# Side-chain swaps in a minibinder against a LuxR family transcriptional regulator

Target, a LuxR family transcriptional regulator: MSTGSVTVLIVDDHPVVRDGLRGMFAASPEFAVVGEASSGPEAVAETIGLDPDVVLMDLRMPRGGGVAAIAELAERRVRSRVLVLTTYDTDADVFPALEAGATGYLLKDAPRDELFAAVRAVAEGRTVLPSAVATRLLSRMRGPRTGTSRTLSTREREVLGLVAKGTSNRVIAQKLFISEATVKTHLTHIFGKLEVADRAAAVATAYDRGILG

Starting minibinder: SSRRRRRTRRMLRIVVEVAKNEIKEFKEYLEMVKEHPEEYDKEDVKETIEEFLDNLKHIVNVYKYYLDQL

This is the structural model for those sequences.
Amino acid sequence: MSTGSVTVLIVDDHPVVRDGLRGMFAASPEFAVVGEASSGPEAVAETIGLDPDVVLMDLRMPRGGGVAAIAELAERRVRSRVLVLTTYDTDADVFPALEAGATGYLLKDAPRDELFAAVRAVAEGRTVLPSAVATRLLSRMRGPRTGTSRTLSTREREVLGLVAKGTSNRVIAQKLFISEATVKTHLTHIFGKLEVADRAAAVATAYDRGILG
Amino acid sequence: SSRRRRRTRRMLRIVVEVAKNEIKEFKEYLEMVKEHPEEYDKEDVKETIEEFLDNLKHIVNVYKYYLDQL
Repeated sequence: MSTGSVTVLIVDDHPVVRDGLRGMFAASPEFAVVGEASSGPEAVAETIGLDPDVVLMDLRMPRGGGVAAIAELAERRVRSRVLVLTTYDTDADVFPALEAGATGYLLKDAPRDELFAAVRAVAEGRTVLPSAVATRLLSRMRGPRTGTSRTLSTREREVLGLVAKGTSNRVIAQKLFISEATVKTHLTHIFGKLEVADRAAAVATAYDRGILG
Repeated sequence: SSRRRRRTRRMLRIVVEVAKNEIKEFKEYLEMVKEHPEEYDKEDVKETIEEFLDNLKHIVNVYKYYLDQL
């Protein structure tokens, strides 16, 4: 644990999002929000002026600019580290941000304790990569699989069928007489076999491939 | 150039984190198989092991690719 508050610059073009993030950090003495920015260029200027430990950066701003801001900060060799806020909506944003110099990633819907842990780790210079992001990077590194795709197991087909009906993990676990942890493990393997990142994509791919339907 | 080398060092760190995640997920998978063997088809377990090994091999090749650029 560092000896002082971790200083944070919040970068997002939505005032409500910035207010929400500021409110979360204000509840903890471990963190101090030292400023905010609503664009890539503003983020660069504020980072240079405020020298925060962590820049919490949403890439989905109008006109882009988030990836360019990360690249500019890396080129200027600022000591601040960038923690990117990301969703599962495209792979295209994640890889350019890494190449530009991002230190870590956080899913935009992550719970508060995950946000705090990620900010602490990034401030210490550790790379933070959620499992979903790491899995997408591995898939990109490998490229499309050559040869035969793996088929879903009988249990995996049962789980996926219930997912397609909108069934929650808890209810799937109840219907199949297994733990929620076991359901999550099956889902992770389903996502890997289908080369997707989330439930919606898994269902769409299953219908597209004739696995379901 | 020094810009290219800084990018390469960043990518090497990222590749290591990808490897650590793959190993972590595989260890968790094996613990679930050990604790609940009736939930896992034997042939699917074998295929999962082979996929893990293939993924590691590929990650090592990506690491070597970036290492050669330093």

Every structure and binding outcome here is predicted by computation, not measured.

## R10K, E17M and Y29W

With these swaps in its first helix, the binder underperforms the starting design in silico. K10 trades arginine's hydrogen bond to the target's E99 backbone for bonds to the L98 and A102 backbones. M17 adds contact with target L129, while W29 shifts from target H189 to T185. Elsewhere, binder E51 loses its salt bridge to target R150. No single cause stands out, and the starting design remains the baseline, the best so far, on which the next mutant is built.

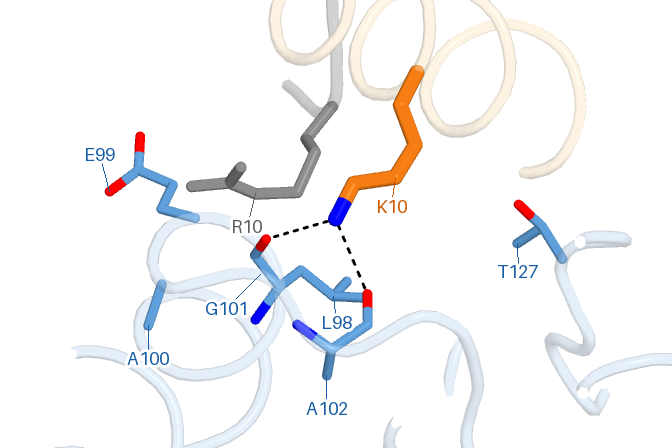
R10K near target residues L98 to A102, with the old side chain gray, the new one orange and the target's residues blue. In every panel, a dashed line is a polar contact in that particular model; the text goes by what most predictions agree on, which may be fewer bonds.

## M32T, E39D and H58F

This mutant outperforms the baseline in silico. In the binder's loop, the shorter D39 gives up a salt bridge to target R155 but hydrogen-bonds to T182 and the S179 backbone. On the second helix, F58 sacrifices histidine's backbone bonds to target M141 and R142, yet still lies against both and adds L138, a nonpolar neighbor suited to a phenyl ring. T32 stays beside target A181 and exchanges T182 for T185. The credit cannot be divided, and all three swaps enter the baseline.

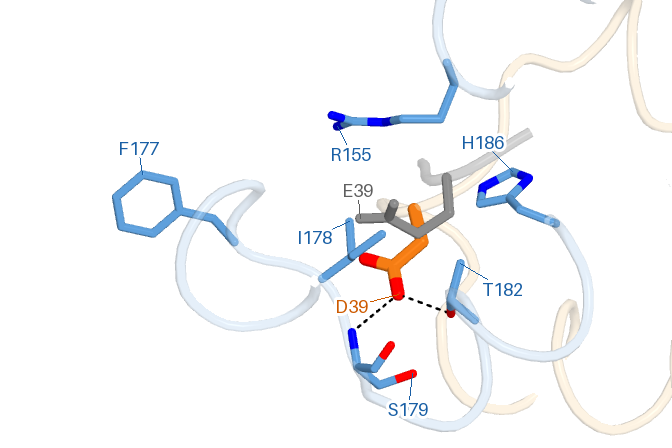
E39D with target R155, I178, S179 and T182.

## V18L, T32F and D54Q

In silico, the combination underperforms and is dropped. On the first helix, L18 reaches target L129, A134 and L137 but leaves L138, while F32 keeps threonine's neighbors. On the second, neutral Q54 forfeits aspartate's salt bridge and backbone bond to target R142. Those losses, along with binder D39's bond to target S179, may outweigh the wider nonpolar contact.

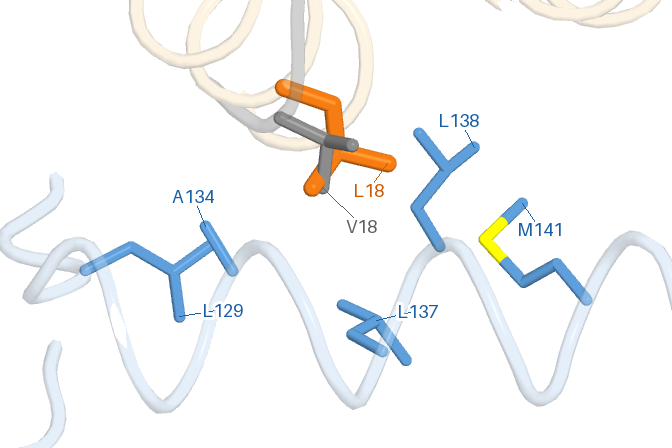
V18L among target L129, A134, L137, L138 and M141.

## E17L, E51N and F58L

The mutant underperforms in silico, so the baseline stands. L17 meets target T127 as glutamate did. On the second helix, uncharged N51 cannot keep the salt bridge to target R150, and L58 no longer reaches target L138. Weaker charge pairing and thinner nonpolar coverage are both plausible costs.

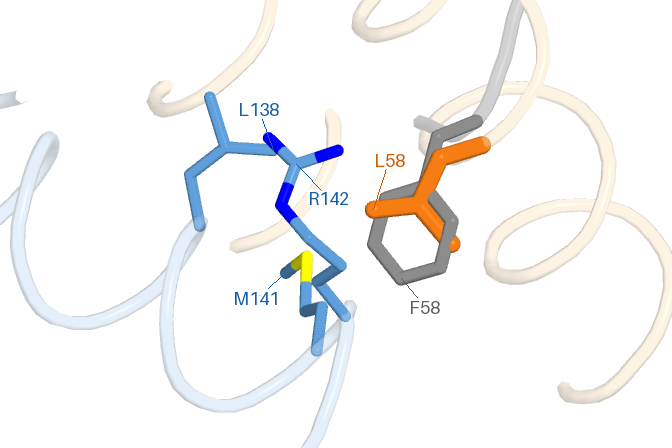
F58L beside target L138, M141 and R142.

## V18Y, T32I and N55Q

These swaps underperform by a wide margin in silico and are discarded. The mutant cannot be placed reliably on the target, leaving only the old contacts as clues. V18 sits against target L138 and M141, where tyrosine may be too bulky, and T32 against A181 and T185. N55 hydrogen-bonds to target R142 and R145, an arrangement that a longer amide could upset.

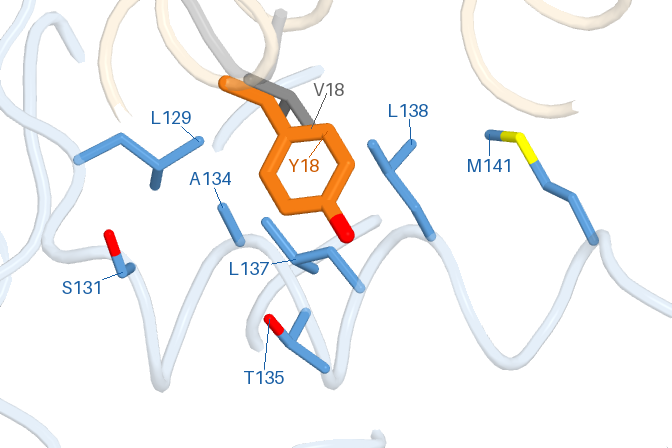
V18Y with target A134, L137, L138 and M141.

## R10I, Y40N and E51T

Again the baseline is kept, as the mutant underperforms in silico. Isoleucine's side chain cannot donate R10's hydrogen bond to the target's E99 backbone. In the loop, N40 loses tyrosine's bond to target T185 and only grazes T182, while T51 abandons the salt bridge to target R150. Each shorter side chain seems to withdraw from a partner without finding another.

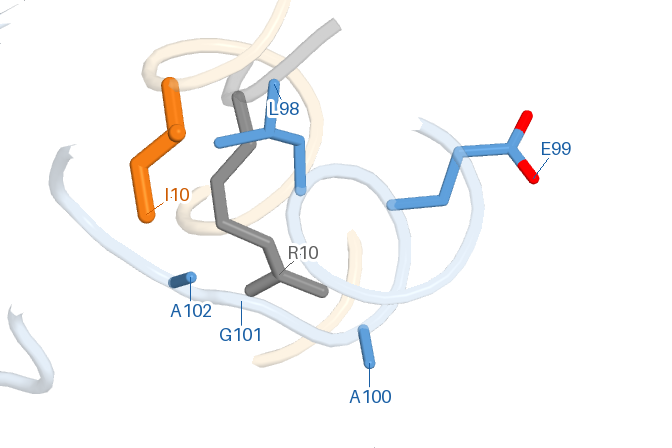
R10I next to target E99, G101 and A102.

## H36L, D39Y and Y40N

Rewritten this way, the binder's loop underperforms severely in silico and is not retained. No dependable binding geometry emerges. In the baseline, H36 rests against target S179, D39 bonds to S179 and T182, and Y40 bonds to T185. Changing all three probably dismantles this polar attachment.

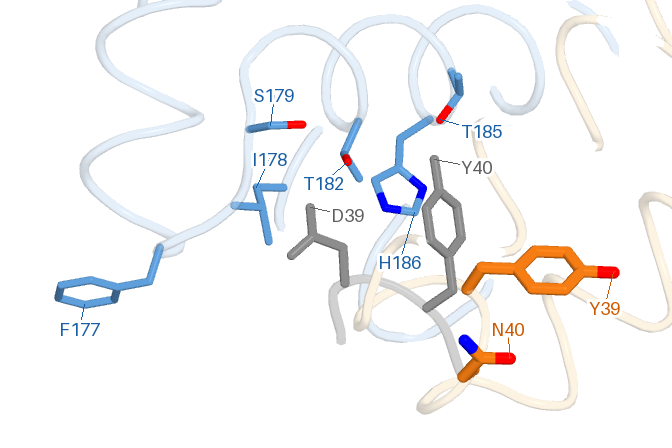
D39Y and Y40N, overlaid on the baseline's pose, near target S179, T182 and T185.

## R10Q, R13K and E51L

This set underperforms in silico and goes no further. Q10 bonds to the target's A102 backbone instead of E99's, and K13, like arginine, merely brushes target T127. L51 has no lasting partner, and binder N55 loses its bond to target R142. Removing the acid at position 51 is a recurring suspect, though never tested alone.

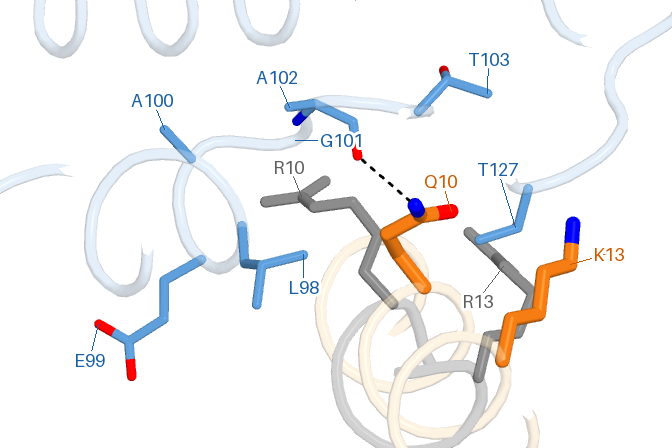
R10Q and R13K with target E99, A102 and T127.

## R3E, N21K and F58W

The mutant underperforms heavily in silico and is set aside, its placement too uncertain to interpret. Charge reversal at position 3 would turn a salt bridge with target E75 into repulsion. K21 replaces a compact amide bonded to target S131 and T135, and W58 may crowd the surface around target M141.

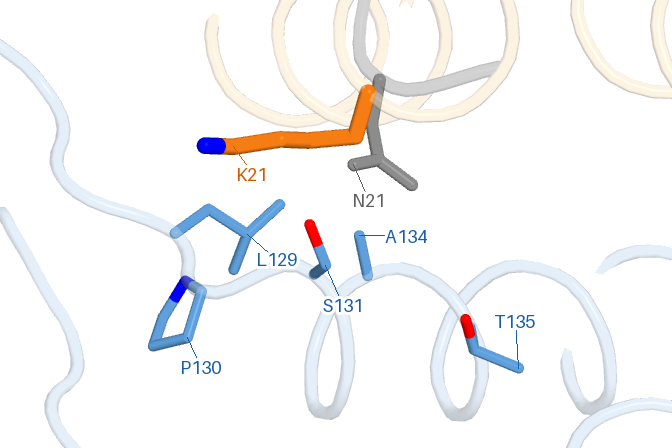
N21K near target S131, A134 and T135.

## N21D, D39E and F58I

Modest as they look, these swaps greatly underperform in silico and are rejected. D21 keeps the bond to target S131 but loses T135, perhaps because aspartate lacks asparagine's donor group. The longer E39 holds target T182 but misses the S179 backbone, and I58 loses target L138. The losses span both helices and the loop.

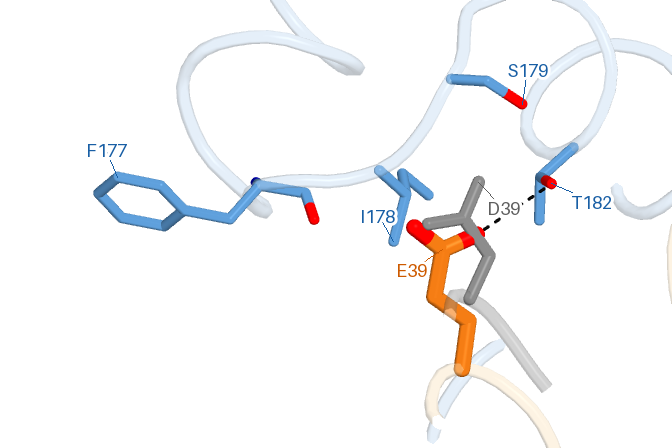
D39E beside target I178, S179 and T182.

## N21V, Y40T and E51Y

In silico this mutant underperforms sharply, leaving the baseline unchanged. V21 still touches target S131 and A134, but its side chain cannot hydrogen-bond. T40 drops out of the interface, and Y51 exchanges the salt bridge with target R150 for contact with K193. Simple contact appears a poor substitute for matched polar groups.

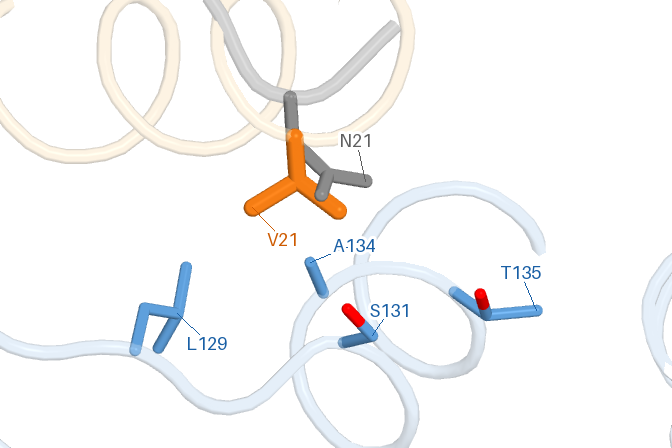
N21V against target S131, A134 and T135.

## R7Y, E25L and F26L

Here the first-helix swaps outperform the baseline in silico, and all are carried forward. Y7 replaces a salt bridge to target E99 with a hydrogen bond while still lying against it, and binder R10 gains a bond to the target's L98 backbone. L25 surrenders glutamate's bond to target T135, and position 26 has no consistent target partner before or after. With binder Y40's bond to target T185 also gone, the contacts do not clearly explain the gain.

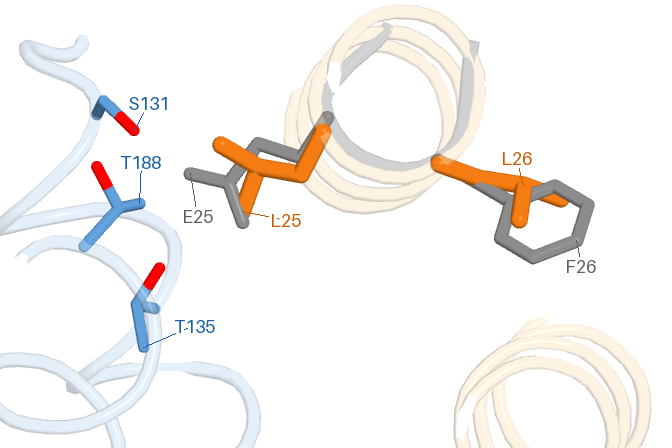
E25L and F26L with target S131, T135 and T188.

## M11Q, I14S and N21I

The mutant underperforms the new baseline drastically in silico and is abandoned. Its position on the target is unresolved. Q11 and S14 put polar groups where the first helix meets the target's hydrophobic F95 and L98, while I21 puts hydrocarbon where asparagine bonds to target S131 and T135. Either mismatch could be costly.

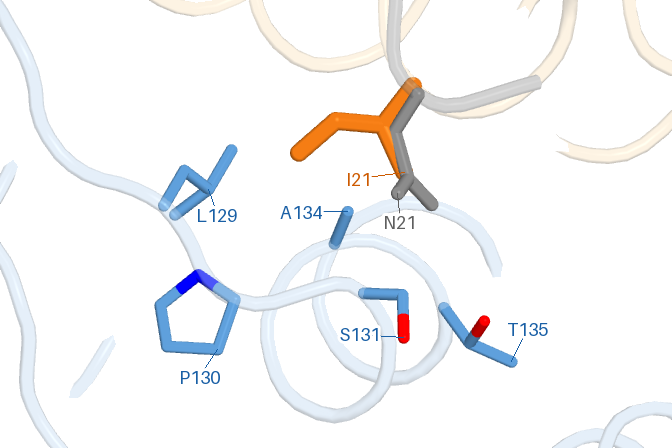
N21I near target S131, A134 and T135.

## R6Y, L25S and D39Y

These swaps are not kept, as they strongly underperform in silico. Y6 removes a like-charge encounter with target R77 but loses the contact too, and position 25 remains marginal. Y39 leans against target R155, giving up aspartate's bonds to S179 and T182. That loss is a likely contributor, consistent with the earlier mutant carrying D39Y.

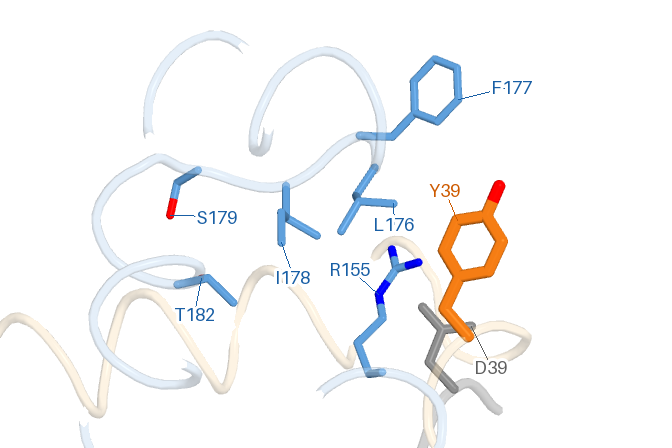
D39Y with target R155, S179 and T182.

## L25T, Y29T and T32Q

The baseline holds, since this mutant underperforms in silico. T25, like leucine, only skims the target. T29 gains a hydrogen bond to target H189 but loses tyrosine's contact with T185. Q32 lacks threonine's bond to T185 and its close fit against target A181 and T182. A looser hold on this target helix may be responsible.

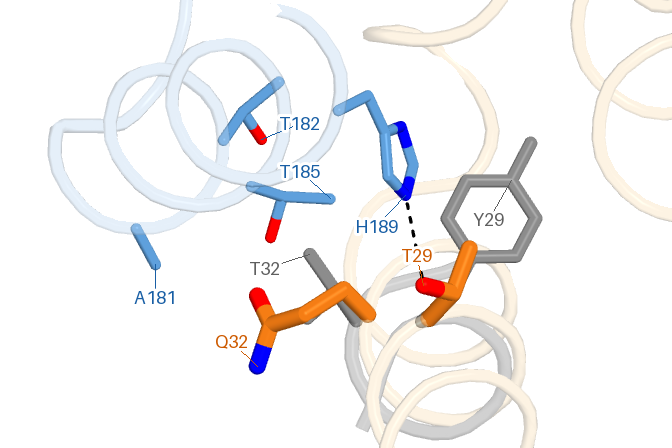
T32Q and Y29T along target A181, T182, T185 and H189.

## What the target asks of a binder

The best design overall combines R7Y, E25L, F26L, M32T, E39D and H58F: SSRRRRYTRRMLRIVVEVAKNEIKLLKEYLETVKEHPEDYDKEDVKETIEEFLDNLKFIVNVYKYYLDQL

It far outperforms the starting design in silico, and its interface is predicted with confidence.

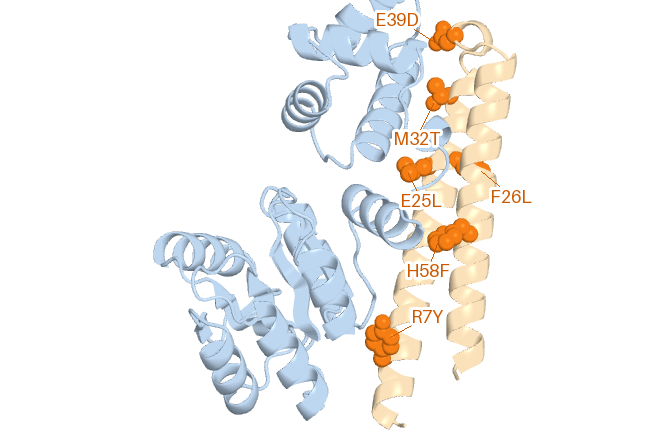
The final complex, with the target pale blue, the binder pale orange and side chains that differ from the start as orange spheres.

Because swaps always come in groups, preferences at single positions are inferences. The predictions favor nonpolar binder residues against the target's hydrophobic patches: M11 and I14 against F95 and L98, a compact V18 against L137, L138 and M141, and F58 against L138 and M141.

They also favor polar groups of the right reach. On the binder's first helix, Y7 and R10 bond around target E99, N21 bonds to S131 and T135, and a small T32 bonds to T185, which Y29 also touches. In the loop, D39 holds target S179 and T182, with Y40 alongside. On the second helix, D54 and N55 engage target R142. Binder E51 seems worth keeping, although its salt bridge is not evident in the final model.

The changes to avoid, on these predictions, are replacing N21, enlarging positions 18, 32 or 39, shrinking Y40, and exchanging F58 for an aliphatic or bulkier side chain.